Designing a nanobody against a Corynebacterium cupin

Our target was a cupin type-2 domain-containing protein from Corynebacterium, and the sequence we used may be only one domain of it.

Target sequence: MSFHDVIAAAPAPVDGDGPAVQRLQTADGVNLIAMRFRAGQSLPDHRAAHPILVQCMEGRVRFSVGDRTETLTPGRVAHLPSMVPHRVDADEDSVFLLSMLT

The binder was a nanobody of 121 residues. We numbered each chain sequentially, without an antibody numbering scheme.

Starting nanobody: QVQLQESGGGVVGPGGSLRLACAFSGRTSGISVVAWFRQTPGEERDFVAAIDLNNGSTSYGDFVEGRFTITRDNAKNTVNLQMNFLKPEDTADYYCAAFPYIYFILRNEYWGQGTQVTVSS

Structure prediction before any mutation:
């Protein structure tokens, strides 16, 4: 059993176009990755090798797949199958959790 | 520079099997995932299967439903797709793609030229 305080465990913000990234867990069929965005930072179109669940734990990000964009704030979860292109754009300083289902 | 060459496509009856191969070569430092996609005319490429070359983990598109198996042969630098119980809707051009990791994400992939699979009804 493991517990993660994602907001507290998220790394300090970094300069540049993309977020700071911290792997929290790599076992038991799930990889957990915390990210800290400053407003305006993004992850441009990319893919994950496994299905993912994504959540904004604090703040607000836009999650885009093809033509569709969903705003993620605390309380919303998105699921995406393996290898589907997507992007994340932070509208505010945000903490984002990626759960990769291996 | 990475080069990909697909082979093994062809024509088969419903319920039949085919084995596709993707031979990859060149200087591939950072290439970590090899995947198969398929495409019918006028549509986007659909994900079929992927294998992580570092840890052997695999993933499959939902429509595969256990019928296809992706494997690698490290000695030959090939990745194979065994396709069983083929249906007419599996008819498509099948493409191999090689993906580097940039941090934890896959971007800047290389594509093969494709191999046609036709399942006649």
């Amino acid at each position: 059993m493991s517990f993660h305080d994602v907001i507290a465990a998220a790394p300090a913000p970094v300069d540049g176009d993309g977020p700071a990234v911290q792997r929290l867990q790599t076992a038991d069929g799930v990889n957990l990755i915390a990210m800290r965005f400053r407003a305006g930072q993004s992850l441009p179109d990319h893919r994950a090798a496994h299905p993912i669940l994504v959540q904004c734990m604090e703040g607000r990000v836009r999650f885009s797949v093809g033509d569709r964009t969903e705003t993620l704030t605390p309380g919303r979860v998105a699921h995406l199958p393996s290898m589907v292109p997507h992007r994340v754009d932070a509208d505010e300083d945000s903490v984002f959790l990626l759960s990769m289902l291996t | 520079q990475v080069q990909l060459q697909e082979s093994g496509g062809g024509v088969v009856g419903p319920g039949g099997s085919l084995r596709l191969a993707c031979a990859f070569s060149g200087r591939t430092s950072g290439i970590s995932v090899v995947a198969w996609f398929r495409q019918t005319p006028g549509e986007e490429r659909d994900f079929v299967a992927a294998i992580d070359l570092n840890n052997g983990s695999t993933s499959y598109g939902d429509f595969v439903e256990g019928r296809f198996t992706i494997t690698r042969d490290n000695a030959k630098n090939t990745v194979n797709l065994q396709m069983n119980f083929l249906k007419p809707e599996d008819t498509a051009d099948y493409y191999c793609a090689a993906f580097p990791y940039i941090y934890f994400i896959l971007r800047n992939e290389y594509w093969g030229q494709g191999t046609q699979v036709t399942v006649s009804s």

The site on the target had two parts. Its strands supplied a hydrophobic patch of V21, I33, M35, L43 and L98, while its loops supplied a more polar surface: D45, H46, R47, A48, A49 and H50, together with S82 and M83. The starting nanobody met this site with CDR3, with S57 and S59 of CDR2, and with framework residues F37 and F47.

Every structure here, and every verdict on whether binding rose, fell or held steady, came from computation rather than measurement. In each round a script made replacements in the baseline, meaning the best design up to that point.

1. We began with R107->V in CDR3. The arginine had packed against the target's P44 and H46 and hydrogen-bonded to the backbone of D45. The modeled complex suggested that this replacement greatly loosened binding. No reliable pose emerged, so we had no new contacts to inspect. Valine lacks arginine's reach and its side-chain hydrogen bonds, and in this background perhaps nothing made up for them.

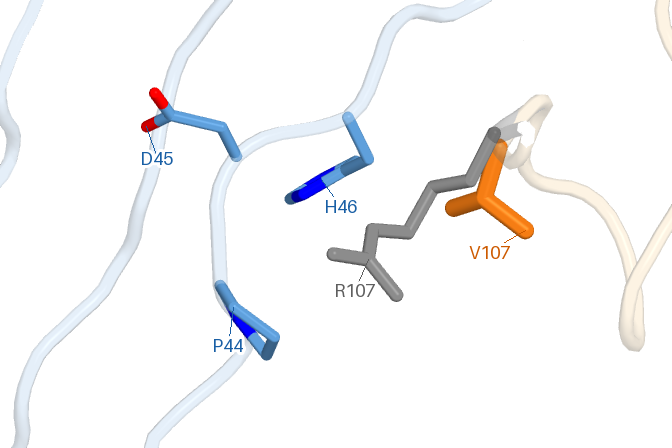
The R107->V replacement beside target residues P44, D45 and H46, with the old side chain in gray, the new one in orange and the target in blue. Only one of the repeated predictions is pictured each time, with dashes for its possible hydrogen bonds; the discussion ignores those that don't recur across predictions.

2. Next came V33->Y in CDR1, where the valine had only grazed the target's A49. This made for a much worse predicted binder, one that could not be placed on the target with confidence. A plausible reading was that a large aromatic ring did not fit the space beside that target loop.

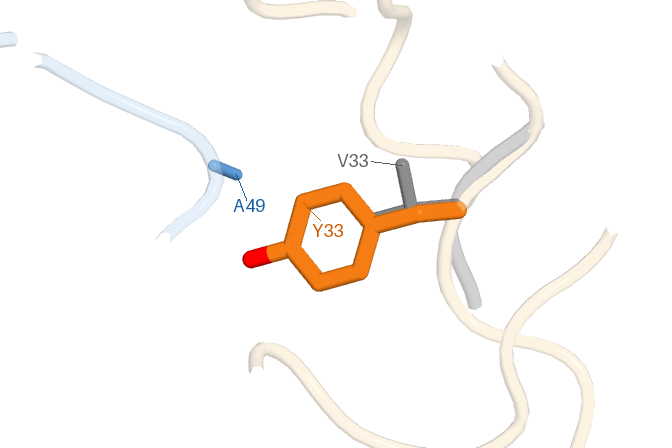
V33->Y near target A49, with the variant laid onto the earlier design's pose.

3. This round tried I105->L in CDR3. The isoleucine had rested against the target's H46. Our computed verdict was probably a far worse binder, with no dependable pose. Leucine and isoleucine are equally large and both hydrophobic, differing in where they branch, so shape seemed to matter here, although the contacts did not tell us how.

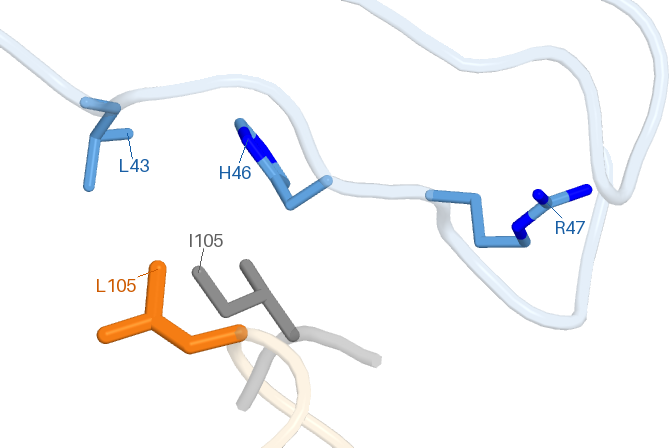
I105->L with target residues L43, H46 and R47.

4. Then we had F104->P in CDR3, whose phenyl ring had lain on the target's V21, I33 and M35. The model suggested looser binding than the baseline's. Proline still reached those same residues, and the binder's A50 now packed on target M83, but the binder lost its hydrogen bonds from S57 to target H50 and from S59 to target S82. Proline is smaller and constrains the backbone, so it may have shifted the whole nanobody at a cost to CDR2.

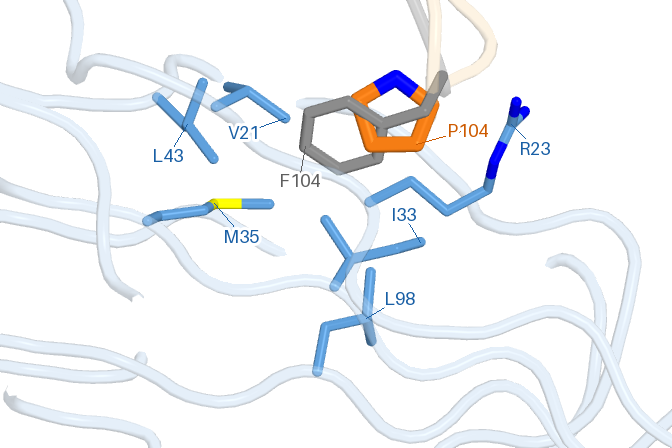
F104->P among target residues V21, R23, I33, M35, L43 and L98.

5. This round combined A50->P in CDR2 with E109->D in CDR3. The alanine had brushed the target's M83, and the glutamate had formed a salt bridge with the target's R47. Together they made for a much poorer binder in the prediction, and the pose was uncertain. Proline could have distorted the start of CDR2, or the shorter aspartate could have fallen short of the arginine. We could not separate the two.

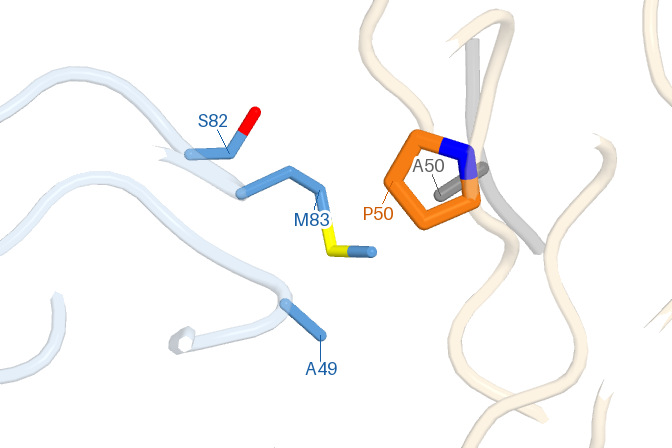
A50->P with target residues A49, S82 and M83.

6. Here I105->M was paired with R107->V. The isoleucine had touched the target's H46, and the arginine had touched P44, H46 and the D45 backbone. The computed call was probably a better binder, and both replacements entered the baseline. M105 kept target H46 and also reached L43, while V107 packed on H46 alone. The binder's S59 lost its hydrogen bond to target S82. Remember that the same valine had fared very badly by itself in round 1. The flexible, unbranched methionine may have compensated by extending toward the hydrophobic patch, but it was never tried alone, so the credit belonged to the pair.

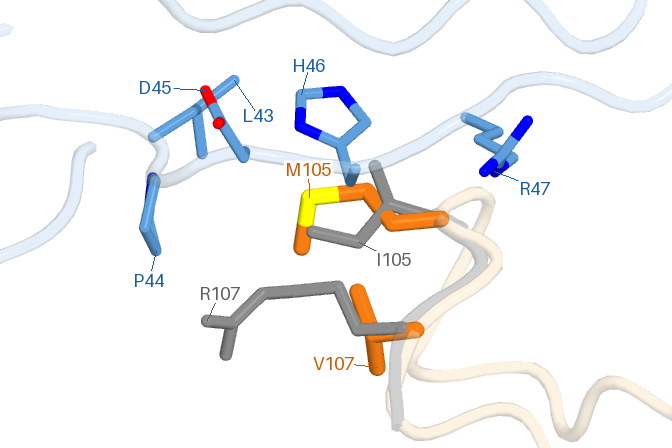
I105->M and R107->V with target residues L43, P44, D45, H46 and R47.

7. We moved to Y103->G, at a CDR3 position with no persistent contact to the target. The modeled complex pointed to tighter binding, and this replacement was carried forward too. Glycine made no lasting contact either, so the interface offered no direct explanation. Its backbone freedom may have helped the neighboring F104 and M105 to settle.

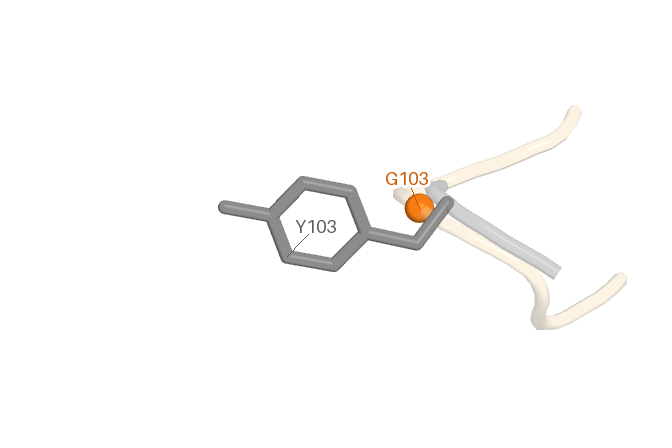
Y103->G, with no target residue close enough to be drawn.

8. The next pair was I31->L in CDR1 and F99->Y in CDR3. The isoleucine had made no regular target contact, while the phenylalanine had packed on the target's R47 and M83. The result was predicted to be a far worse binder. L31 stayed clear of the target and Y99 kept the same partners, so the contacts did not account for the drop. The added hydroxyl may have been poorly accommodated, or the leucine may have disturbed CDR1.

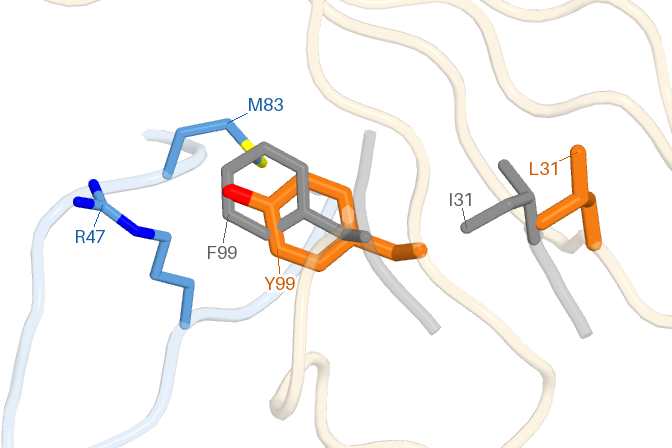
F99->Y and I31->L, with target residues R47 and M83.

9. Another pair followed, V33->I and F99->V. The binder's V33 had lightly touched target A49, and its F99 had lain against target R47 and M83. We marked the model as probably a much worse binder, and it gave no trustworthy pose. Extra bulk at position 33 might have crowded the interface, and losing the ring at 99 might have left a gap. Either could have been responsible.

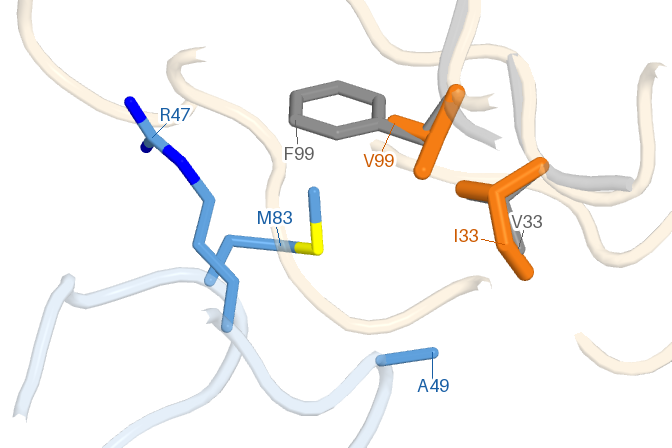
F99->V and V33->I near target residues R47, A49 and M83, with the variant laid onto the earlier design's pose.

10. We then tried S32->G in CDR1, where the serine had no consistent contact with the target. The model suggested that binding tightened, and the glycine joined the baseline. It did not engage the target either, so any effect was presumably indirect, perhaps through the backbone shapes that glycine allowed CDR1 to adopt.

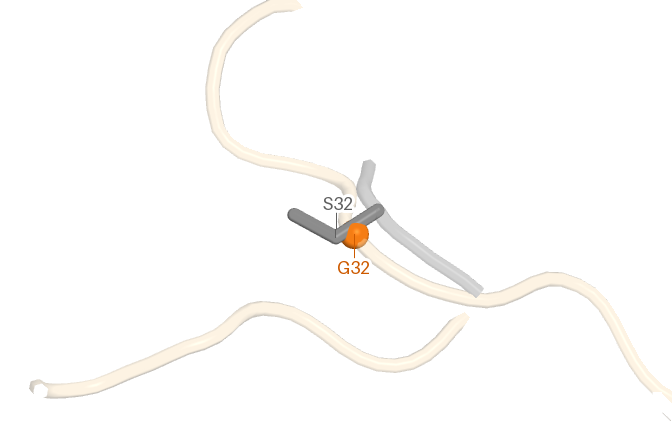
S32->G, with no target residue near enough to be drawn.

11. V33->Y returned, now on the updated baseline, in which the valine skimmed the target's A49 and M83. It made for a much worse predicted binder. This time we could see a pose: tyrosine packed on target A49 and hydrogen-bonded to target H50, and the binder's F37 gained contact with target R47. Added contacts, then, were no guarantee of improvement. As in round 2, the ring was probably too bulky to fit without strain.

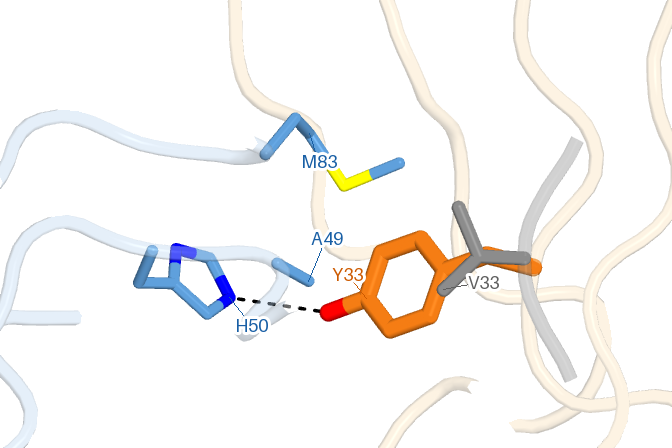
V33->Y with target residues A49, H50 and M83.

12. This round joined A50->I to V107->S. The alanine had been in slight contact with the target's M83, and the valine had packed on H46. The computed assessment was probably a far poorer binder. The binder's I50 pressed on target A49 and M83, while S107 left H46 and only brushed D45. The binder also lost the hydrogen bond from S59 to the target's A49 backbone and the packing of F104 on target L43. Isoleucine may have wedged the partners apart, and serine offered little nonpolar surface, but neither was tested alone.

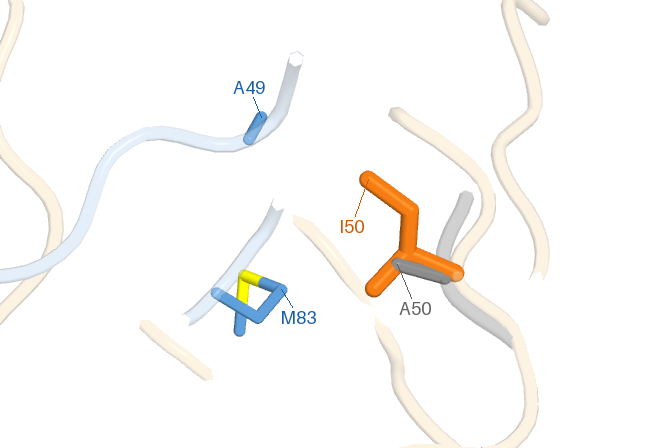
A50->I with target residues A49 and M83.

13. Next was L106->R in CDR3. This leucine had packed on the target's R47, A49 and M83, and its backbone had hydrogen-bonded to the backbone of R47. The modeling suggested much looser binding and could not settle on a pose. The likely trouble was a long, positively charged side chain in a snug hydrophobic spot, right beside the target's own arginine.

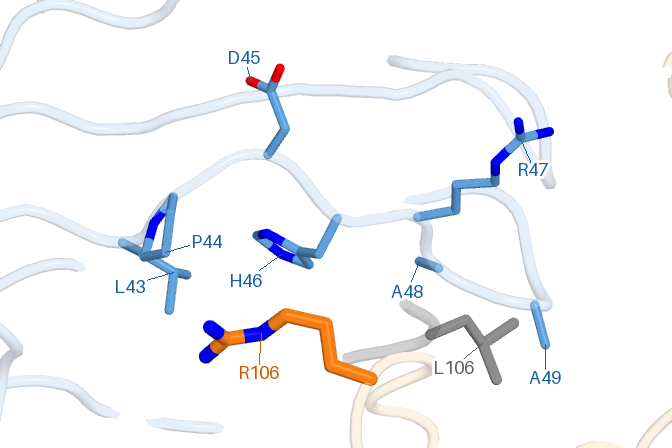
L106->R alongside target residues L43, P44, D45, H46, R47, A48 and A49.

14. We also tried F99->K, replacing the ring that lay on the target's R47 and M83. This made for a far worse binder by prediction, again without a convincing pose. A flat aromatic face suits both arginine and methionine, whereas lysine probably gave up that packing and brought like charges together. Unlike rounds 8 and 9, this one isolated position 99.

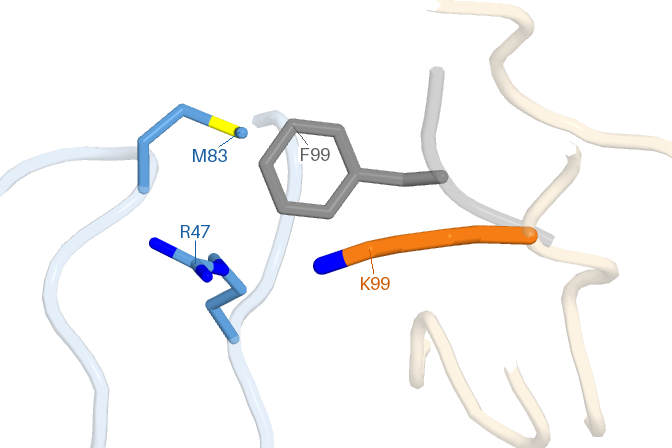
F99->K with target residues R47 and M83.

15. Back in CDR2 we had S57->A, where the serine had hydrogen-bonded to the target's H50. The computed verdict was probably a worse binder. Alanine only grazed that histidine. The binder's F37 traded target M83 for R47, its F47 lost target S82, and its S59 lost the bond to the target's A49 backbone. The hydroxyl therefore seemed to help hold this whole side of the interface in register.

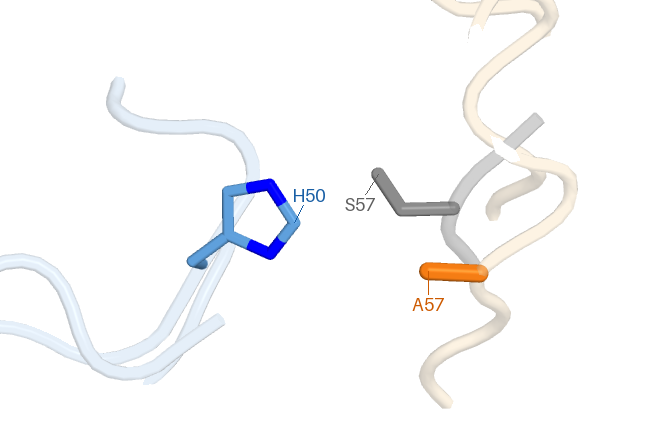
S57->A beside target H50.

16. Then came N55->D, also in CDR2, where the asparagine had no stable target contact. The modeled complex suggested that binding was essentially unchanged, and the baseline kept its asparagine. Aspartate did not engage the target either, so its charge presumably had little to interact with.

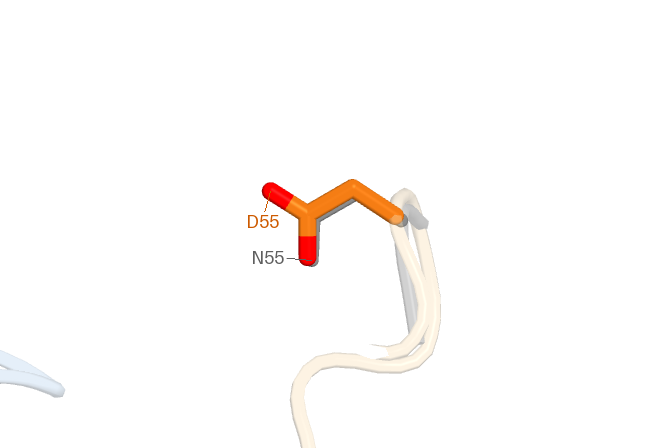
N55->D, with no target residue close enough to appear.

The best design overall was the one from round 10, carrying S32->G, Y103->G, I105->M and R107->V. It was predicted to bind far better than the starting nanobody, with a confidently modeled interface. In that model the hydrogen bond from the binder's S59 to target S82 was present again.

Final nanobody: QVQLQESGGGVVGPGGSLRLACAFSGRTSGIGVVAWFRQTPGEERDFVAAIDLNNGSTSYGDFVEGRFTITRDNAKNTVNLQMNFLKPEDTADYYCAAFPYIGFMLVNEYWGQGTQVTVSS

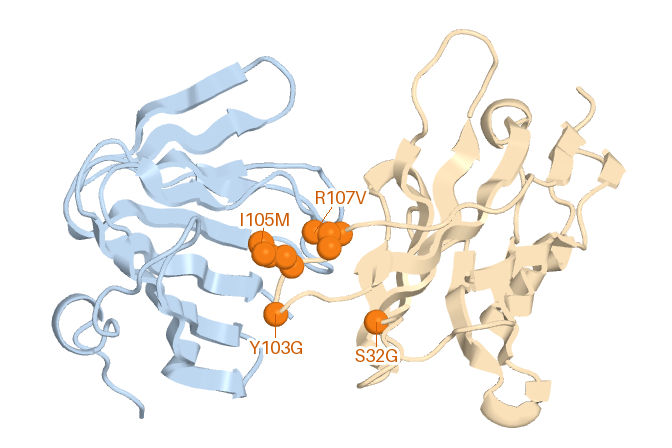
The whole final complex, with the target in pale blue, the binder in pale orange and the side chains that differ from the start as orange spheres.

So what did this target want from a binder? The predictions favored a hydrophobic stretch of CDR3 at the center. The binder's F104 supplied a broad aromatic ring to the target's V21, I33, M35, L43 and L98. Flexible M105 reached target L43 and H46, and compact V107 sat on H46, a valine that was favored only in the methionine's company. L106 paired its backbone with target R47 and packed on R47, A49 and M83.

Around that center, the predictions favored keeping a plain phenyl ring at the binder's position 99 against target R47 and M83. The binder's E109 formed the salt bridge to R47, though its contribution was never isolated. The small hydroxyl side chains of the binder's S57 and S59 bonded to target H50, S82 and the A49 backbone, while framework F37 and F47, which were never varied, covered target M83 and S82. Away from direct contact, glycine was favored at binder positions 32 and 103.

The predictions argued against positive charge at binder positions 99 and 106, tyrosine at 33, proline at 104, leucine at 105 and loss of the hydroxyl at 57. More tentatively, since the evidence came from paired replacements, they favored keeping the small alanine at the binder's position 50.